# Fitting a nanobody to a Flavobacteriaceae HPt domain-containing protein

The starting design is a nanobody that lies against helices and a loop of its target, an HPt domain-containing protein from Flavobacteriaceae. Nothing here has been measured: the structures and all effects on binding are computer predictions.

Starting design: EVQLVESGGGLVQAGGSLRLSCVASGIDFDDFYTAWYRQPPGNERDWVATIFLDTTIYADSVKGRFTVSRDNAKNTLYLQMNSLEPEDTATYYCWDVDYEIWGQGTLVTVSS

Target: MNLSENSNLSNNKLYNLDVIDKMCRGNKEQIIKMVEVFIDQISEAILEMEAAYSENDIVKFKKITHKIKPTLTYYGTSTLEKKLVLTENLVSKEIPSDELKLEISNLKSISKEVINEMKNDFKITNI

Backbone model:
Amino acid sequence: MNLSENSNLSNNKLYNLDVIDKMCRGNKEQIIKMVEVFIDQISEAILEMEAAYSENDIVKFKKITHKIKPTLTYYGTSTLEKKLVLTENLVSKEIPSDELKLEISNLKSISKEVINEMKNDFKITNI
Amino acid sequence: EVQLVESGGGLVQAGGSLRLSCVASGIDFDDFYTAWYRQPPGNERDWVATIFLDTTIYADSVKGRFTVSRDNAKNTLYLQMNSLEPEDTATYYCWDVDYEIWGQGTLVTVSS
């Protein structure tokens, strides 16, 4: 018996490549390389955010979030994008730094889930 | 009035180099996605290289030999092609995703 109904619950899928597919004109080699670009960029951005937080460098933190936000939009990662916006708002307000640290950790956790889903879907094993 | 014009193609010996240009007029190139494609004689148009945001990516068949770049002041996309092989013979096109337009193409012929 096929249990594809669980995989077809893609209403909760963590990404959407419709825009990327249009950009790539359906070229499979290009789509896979674009997915690899996403994985690398998000992984790097999370590490840079953690470093900027440790250094109390608000300017650097904001540059990282502004740089990565279009990527989250184009890959249809709306849950991750919403969390990034919340994180940006915390940096822009007078808030406790423990709250910002928690949101960075939440962002990292969701990023990991998105990356794992992409790796499984596209059989990516080398990054 | 919106158009892309490729240039720099020609006949070159295997092992040689060429630099292709694509000049946009009536629009500015989209900063987030521009690409080069090529169509070998009698074959479908195939992907060569992309600039996506600040990242360049390449088809495996050209990686290490081709370099894509952009000069925003000249509104020009470039493709530097080194170590050319006969299999690189094709008409080369640039493409802009926002306007979904192609240029007219520039023919590259690589002889052995």

Numbering runs sequentially along each chain, without an antibody scheme. The binder's Phe52, in CDR2, rests against target Met23, Met34, Tyr74 and Tyr75. Binder Tyr33, Tyr37 and Thr50 hydrogen-bond to target Gln30, while binder Trp95 and Trp102 lie against target Arg25. Each candidate is built from and compared with the current lead, initially the starting design.

## CDR1 and CDR2 against the helices

Problem: How does a candidate with F52Y, L53H and W95A fare?

Solution: It comes out far behind in the prediction, with no reliable placement on the target. The mutations add a hydroxyl to the binder's Phe52, replace a leucine that grazes target Thr71, and remove the ring covering target Met23 and Arg25. Their separate effects are unknown.

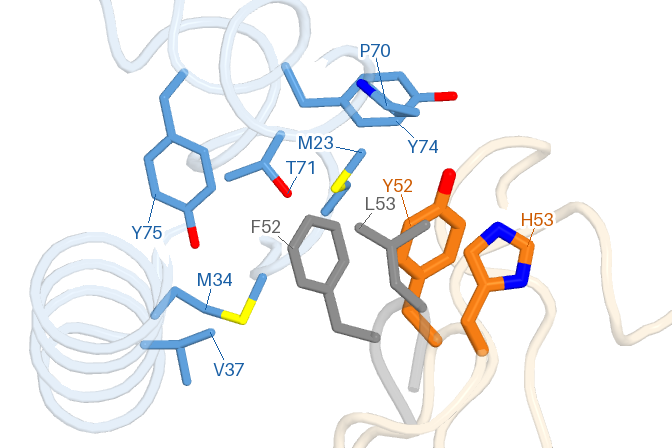
F52Y and L53H are laid onto the earlier pose, with old side chains gray, new ones orange and target residues, including Met34, Thr71 and Tyr74, blue. The close-ups each come from a single predicted structure, whose polar contacts are dashed; the discussion ignores those that don't recur across predictions.

Problem: What do D28T, F32P and L53R do together?

Solution: They are predicted to be beneficial, and the candidate becomes the current lead. Where leucine only brushes target Thr71, binder Arg53 hydrogen-bonds to it and to the backbone of target Lys67, and lies along target Pro70 and Tyr74. Arginine's long stem and polar tip plausibly suit this mixed surface, though the mutation is not tested alone. Binder Pro32 keeps the contacts with target Met23 and Tyr74, and position 28 stays unengaged.

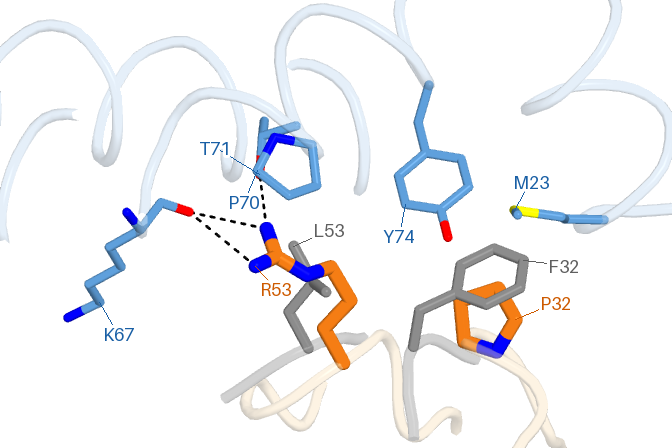
L53R and F32P are shown with target Met23, Lys67, Pro70, Thr71 and Tyr74.

Problem: Y33F removes a hydroxyl and F52Y adds one. What follows?

Solution: The pair is predicted to be strongly deleterious. Binder Phe33 cannot make tyrosine's hydrogen bonds to target Gln30 and the Met23 backbone, and binder Tyr52 brings a polar group to a largely nonpolar patch. No dependable pose emerges to show which matters.

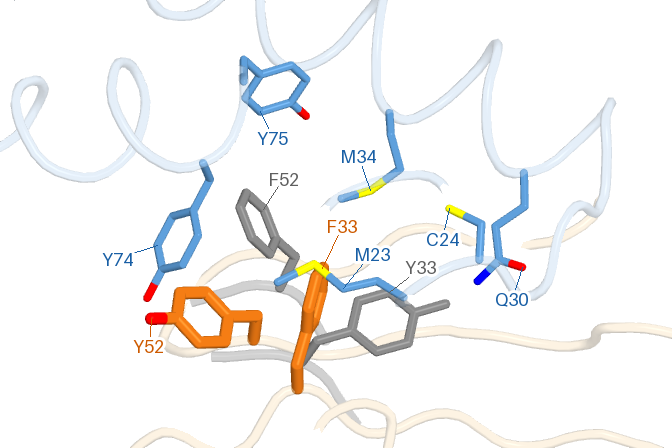
F52Y and Y33F are laid onto the earlier pose beside target Met23, Gln30 and Tyr74.

Problem: Where do F52L, R53S and A59F leave the design?

Solution: Far behind in the prediction. The binder shifts, and its Leu52 meets target Gln41 instead of the methionine and tyrosine patch. Binder Ser53 holds only target Lys67, Phe59 makes scant contact, and Tyr33 loses its hydrogen bonds. New packing elsewhere apparently fails to compensate.

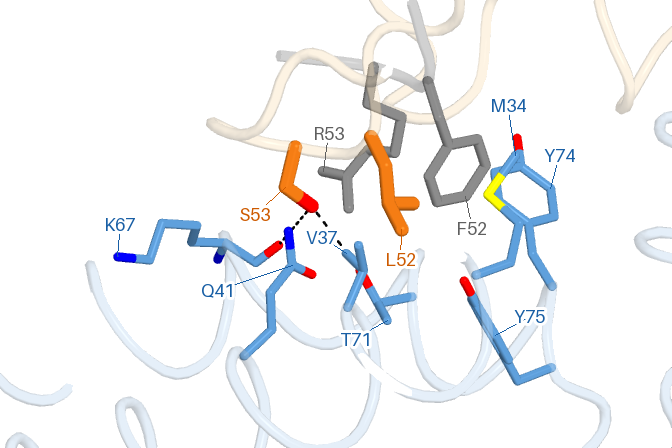
F52L and R53S appear with target Met34, Gln41, Lys67 and Tyr74.

Problem: What is the effect of P32L, R53T and A59G?

Solution: A strongly deleterious one is predicted. Binder Thr53 trades arginine's contacts for a hydrogen bond to target Gln41, and binder Leu32 keeps target Tyr74 but loses Met23. Binder Gly59 remains marginal. A new salt bridge from binder Asp54 to target Lys67 seems too little to offset the lost packing.

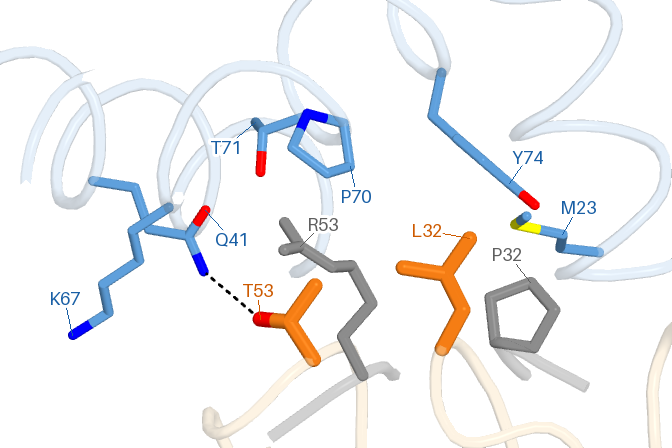
R53T and P32L are drawn near target Met23, Gln41, Lys67 and Tyr74.

Problem: How do Y33Q, A59L and V97I compare with the current lead?

Solution: This candidate comes out far behind in the prediction. Glutamine can hydrogen-bond but lacks the ring that binder Tyr33 sets against target Met23 and Met34, while isoleucine enlarges another side chain touching Met23. The modelled placement is too uncertain to identify a cause.

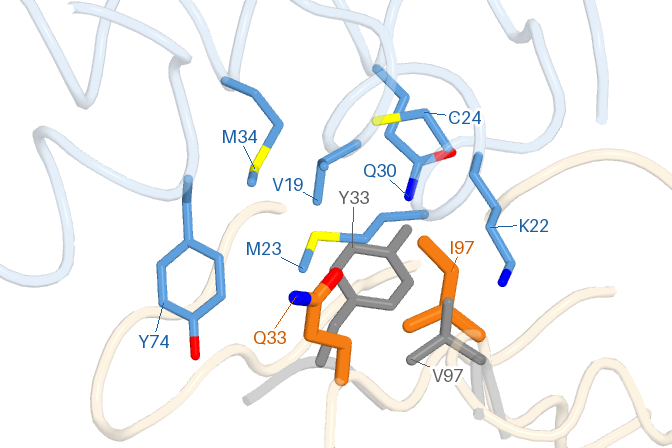
Y33Q and V97I are laid onto the earlier pose near target Met23, Gln30 and Met34.

Problem: What happens with Y33N, R53L and I57V?

Solution: The combination is predicted to be deleterious. Binder Asn33 bonds to target Tyr74, leaving Met23, Gln30 and Met34. Binder Leu53 still touches target Pro70 and Tyr74 but lacks arginine's hydrogen bonds. Since binder Val57 preserves the packing against target Lys33 and Met34, the other mutations are likelier causes.

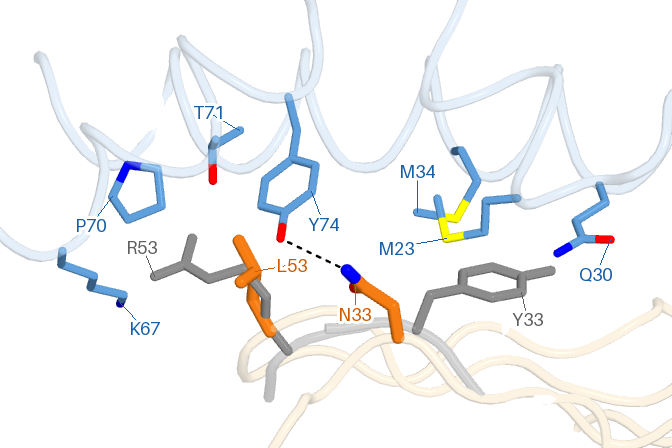
R53L and Y33N are shown with target Met23, Gln30, Pro70 and Tyr74.

## Around the target's Lys67 and Arg25

Problem: F29L, D54E and T55S each keep a side chain's general character. How do they fare?

Solution: They come out ahead in the prediction and are carried forward. Binder Asp54 has no steady partner, whereas Glu54, one methylene longer, forms a salt bridge with target Lys67. That reach may explain the gain. Binder Ser55 retains threonine's contact with target Val37 and hydrogen bond to Gln41, and binder position 29 stays off the interface.

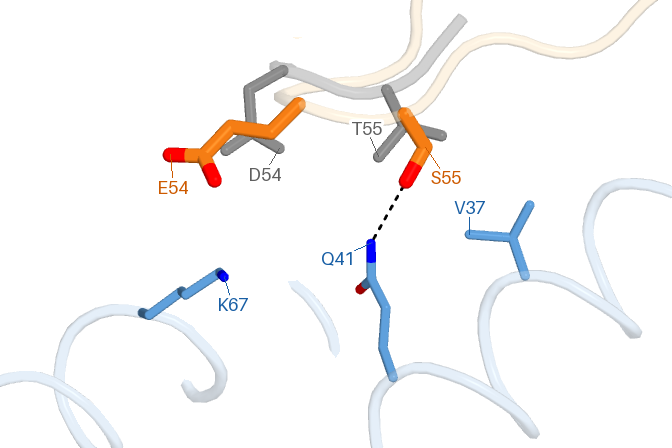
T55S and D54E appear beside target Val37, Gln41 and Lys67.

Problem: What results from Y33R, R53E and A59L?

Solution: The prediction puts this candidate far behind. The binder moves, leaving its Arg33 and Glu53 with only target Tyr74 as a partner and its Leu59 with none. A positive charge introduced near target Arg25 and the loss of the contacts at binder position 53 could both contribute.

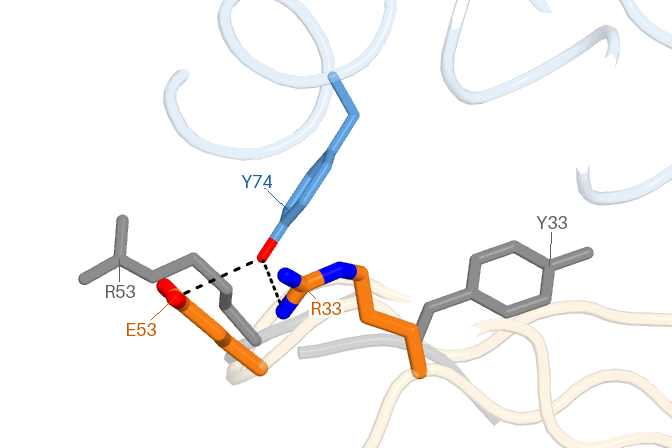
R53E and Y33R are shown by target Tyr74, with the old binder laid onto the new pose.

Problem: What do W95D and D98E do in CDR3?

Solution: They are predicted to be beneficial, and both join the current lead. Binder Asp95 keeps tryptophan's contact with target Arg25 and adds a salt bridge, which suggests that a carboxylate suits this arginine better than a large ring. Binder position 98 has no steady contact before or after. The framework's Asp46 and Trp47 also pick up target Asn27.

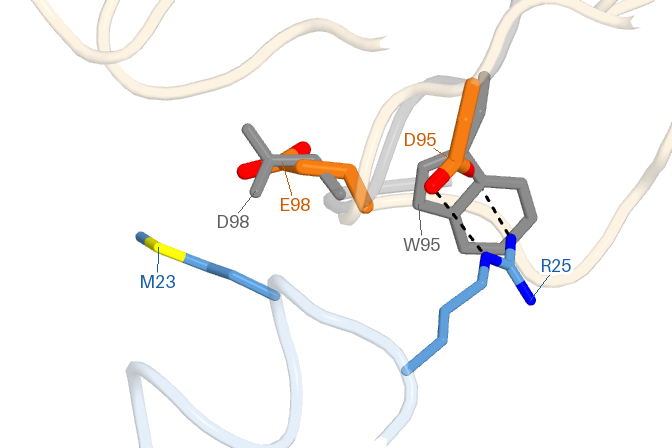
W95D and D98E are drawn with target Met23 and Arg25.

## The central patch and its polar rim

Problem: How does the design respond to Y33R, R53K and S55L?

Solution: It falls far behind in the prediction. Binder Arg33 reproduces tyrosine's hydrogen bonds but sits near the like charge of target Arg25. Binder Lys53 only skims the surface that arginine engages, so positive charge alone seems insufficient there. Binder Leu55 touches target Gln41 without serine's hydrogen bond.

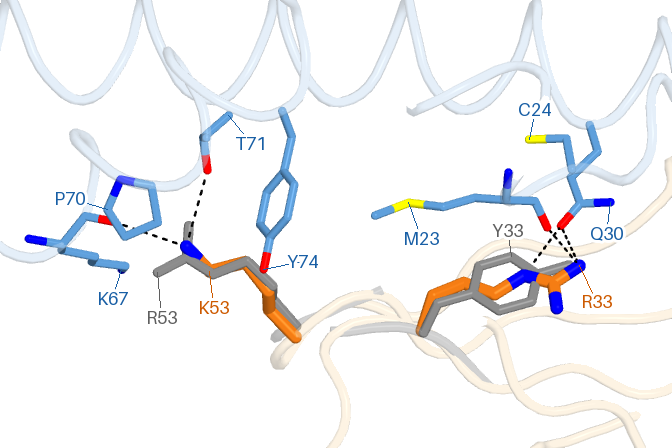
Y33R and R53K appear among target Met23, Gln30, Lys67 and Thr71.

Problem: What is expected from F52Y with R53M?

Solution: The pair is predicted to be neutral, and the current lead stays. Binder Tyr52 keeps target Met34, Tyr74 and Tyr75, exchanges Met23 for Val37, and hydrogen-bonds to Thr71. Binder Met53 makes only glancing contact. Tyrosine may compensate by taking over the bond to target Thr71, which would make its value depend on its neighbours.

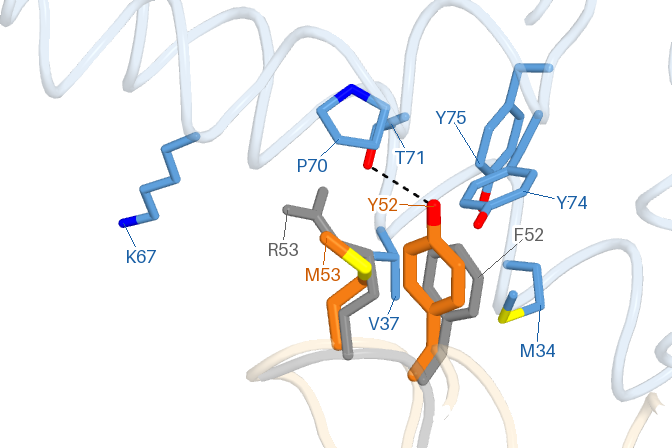
F52Y and R53M are shown with target Met34, Val37, Thr71 and Tyr74.

Problem: Where does a candidate with T50R and A59H land?

Solution: It lands far behind in the prediction. Binder Arg50 keeps threonine's bond to target Gln30 and also reaches Met34 and the Met23 backbone, but binder Tyr33 loses its own bonds to Met23 and Gln30. The longer side chain appears to displace its neighbour. Binder His59 merely grazes target Glu29.

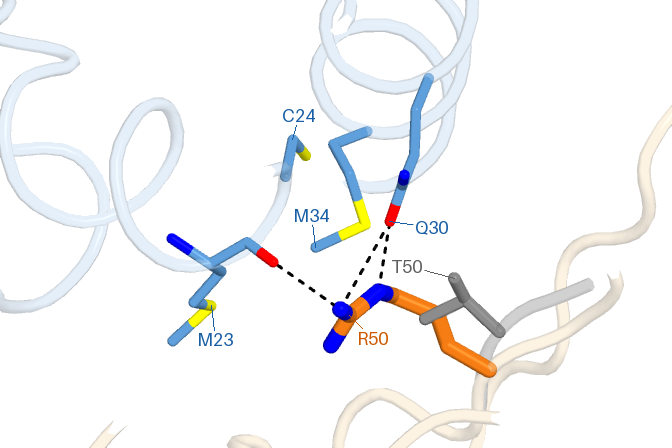
T50R is drawn beside target Met23, Cys24, Gln30 and Met34.

## CDR3 at the target loop, CDR1 and CDR2 at the helices

Problem: What do R53S, D95E and I101Y bring?

Solution: They are predicted to be strongly deleterious. Binder Ser53 gives up arginine's hydrogen bonds and packing. Binder Glu95 keeps the salt bridge to target Arg25 without resting against it, and binder Tyr101 loses a faint contact there. Framework bonds to target Cys24 and Asn27 also disappear, so the damage may span both regions.

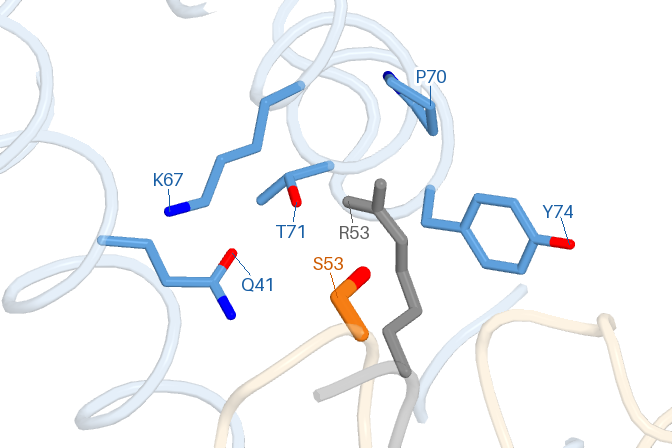
R53S appears with target Gln41, Lys67, Pro70, Thr71 and Tyr74.

Problem: How do F52M and R53L fare together?

Solution: They come out behind in the prediction. Binder Met52 covers much of phenylalanine's patch but misses target Tyr75, and binder Leu53 touches only target Thr71, without hydrogen bonds. Being hydrophobic is apparently not enough for this pair of positions.

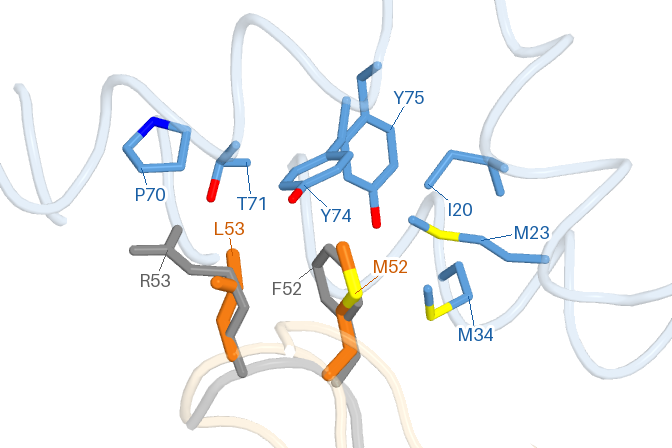
F52M and R53L are shown against target Met23, Met34, Thr71 and Tyr75.

Problem: What follows from D95L, Y99T and I101V?

Solution: The predicted effect is strongly deleterious. Every mutation loosens contact with target Arg25: on the binder, Leu95 cannot form the salt bridge, Thr99 loses the backbone hydrogen bond made by Tyr99, and Val101 loses a light touch. Framework bonds to target Cys24 and Asn27 go too, suggesting that CDR3 helps seat the binder along this stretch.

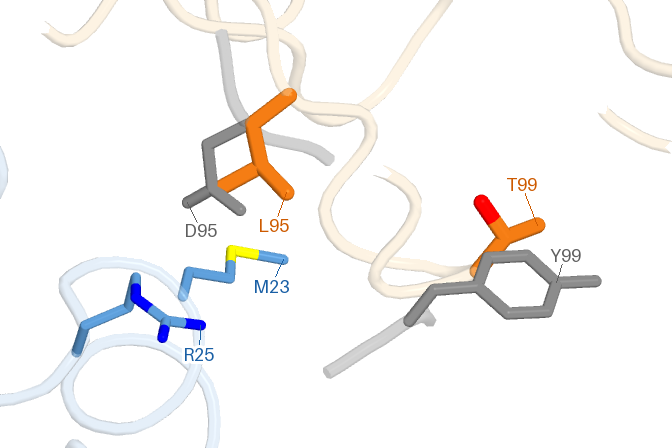
D95L and Y99T are drawn near target Met23 and Arg25.

Problem: What is the outcome of Y33F, A59T and Y99S?

Solution: The candidate comes out about level in the prediction and is not carried forward. Binder Phe33 loses tyrosine's hydrogen bonds but nestles against target Met23, Cys24 and Met34. Binder Thr59 adds a bond to target Glu29, possibly in compensation. Binder Ser99 keeps the bond to target Arg25, a backbone interaction that need not involve a ring.

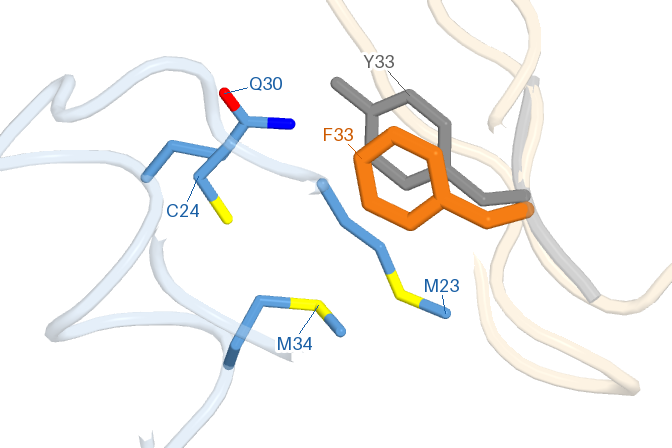
Y33F appears with target Met23, Cys24, Gln30 and Met34.

Problem: How does F52M fare alongside Y99L?

Solution: This pair comes out far behind in the prediction. Binder Leu99 preserves the backbone bond to target Arg25, but binder Met52 touches only target Met34 and Val37, leaving Met23, Tyr74 and Tyr75. Binder Tyr33 and Trp47 also lose their bonds to target Gln30. The missing ring at position 52 is a plausible cause, though not an isolated one.

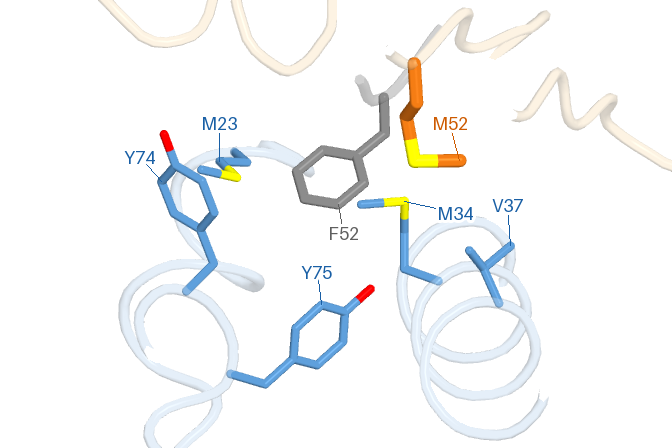
F52M is shown with target Met23, Met34, Val37, Tyr74 and Tyr75.

## The whole interface

The best design carries D28T, F29L, F32P, L53R, D54E, T55S, W95D and D98E. It comes out far ahead of the start in the prediction, with a confidently modelled interface.

Final design: EVQLVESGGGLVQAGGSLRLSCVASGITLDDPYTAWYRQPPGNERDWVATIFRESTIYADSVKGRFTVSRDNAKNTLYLQMNSLEPEDTATYYCDDVEYEIWGQGTLVTVSS

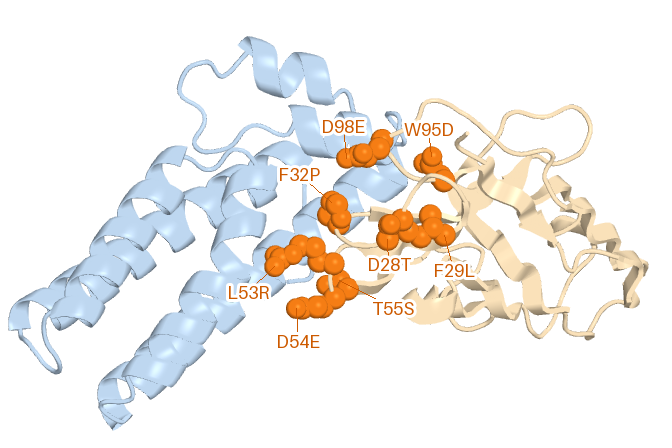
The final complex has the target in pale blue, the binder in pale orange and side chains that differ from the start as orange spheres.

At the centre, the predictions favor aromatic rings at binder positions 33 and 52, over the patch formed by target Met23, Met34, Tyr74 and Tyr75. The binder's Tyr33, Tyr37, Trp47 and compact Thr50 supply hydrogen bonds to target Gln30. Exchanging phenylalanine and tyrosine at 33 or 52 is tolerated only in some combinations.

At the edges, the predictions favor polar side chains of suitable reach: binder Arg53 for target Thr71 and the Lys67 backbone, binder Glu54 for that lysine's charge, a small hydroxyl-bearing residue at binder position 55 for target Gln41, and binder Asp95 for target Arg25.

They disfavor candidates that remove either central ring, put arginine at binder position 33 or 50, loosen the hold on target Arg25, or replace binder Arg53 without another hydrogen-bond partner for target Thr71. Because the mutations come in groups, each positional preference remains an inference.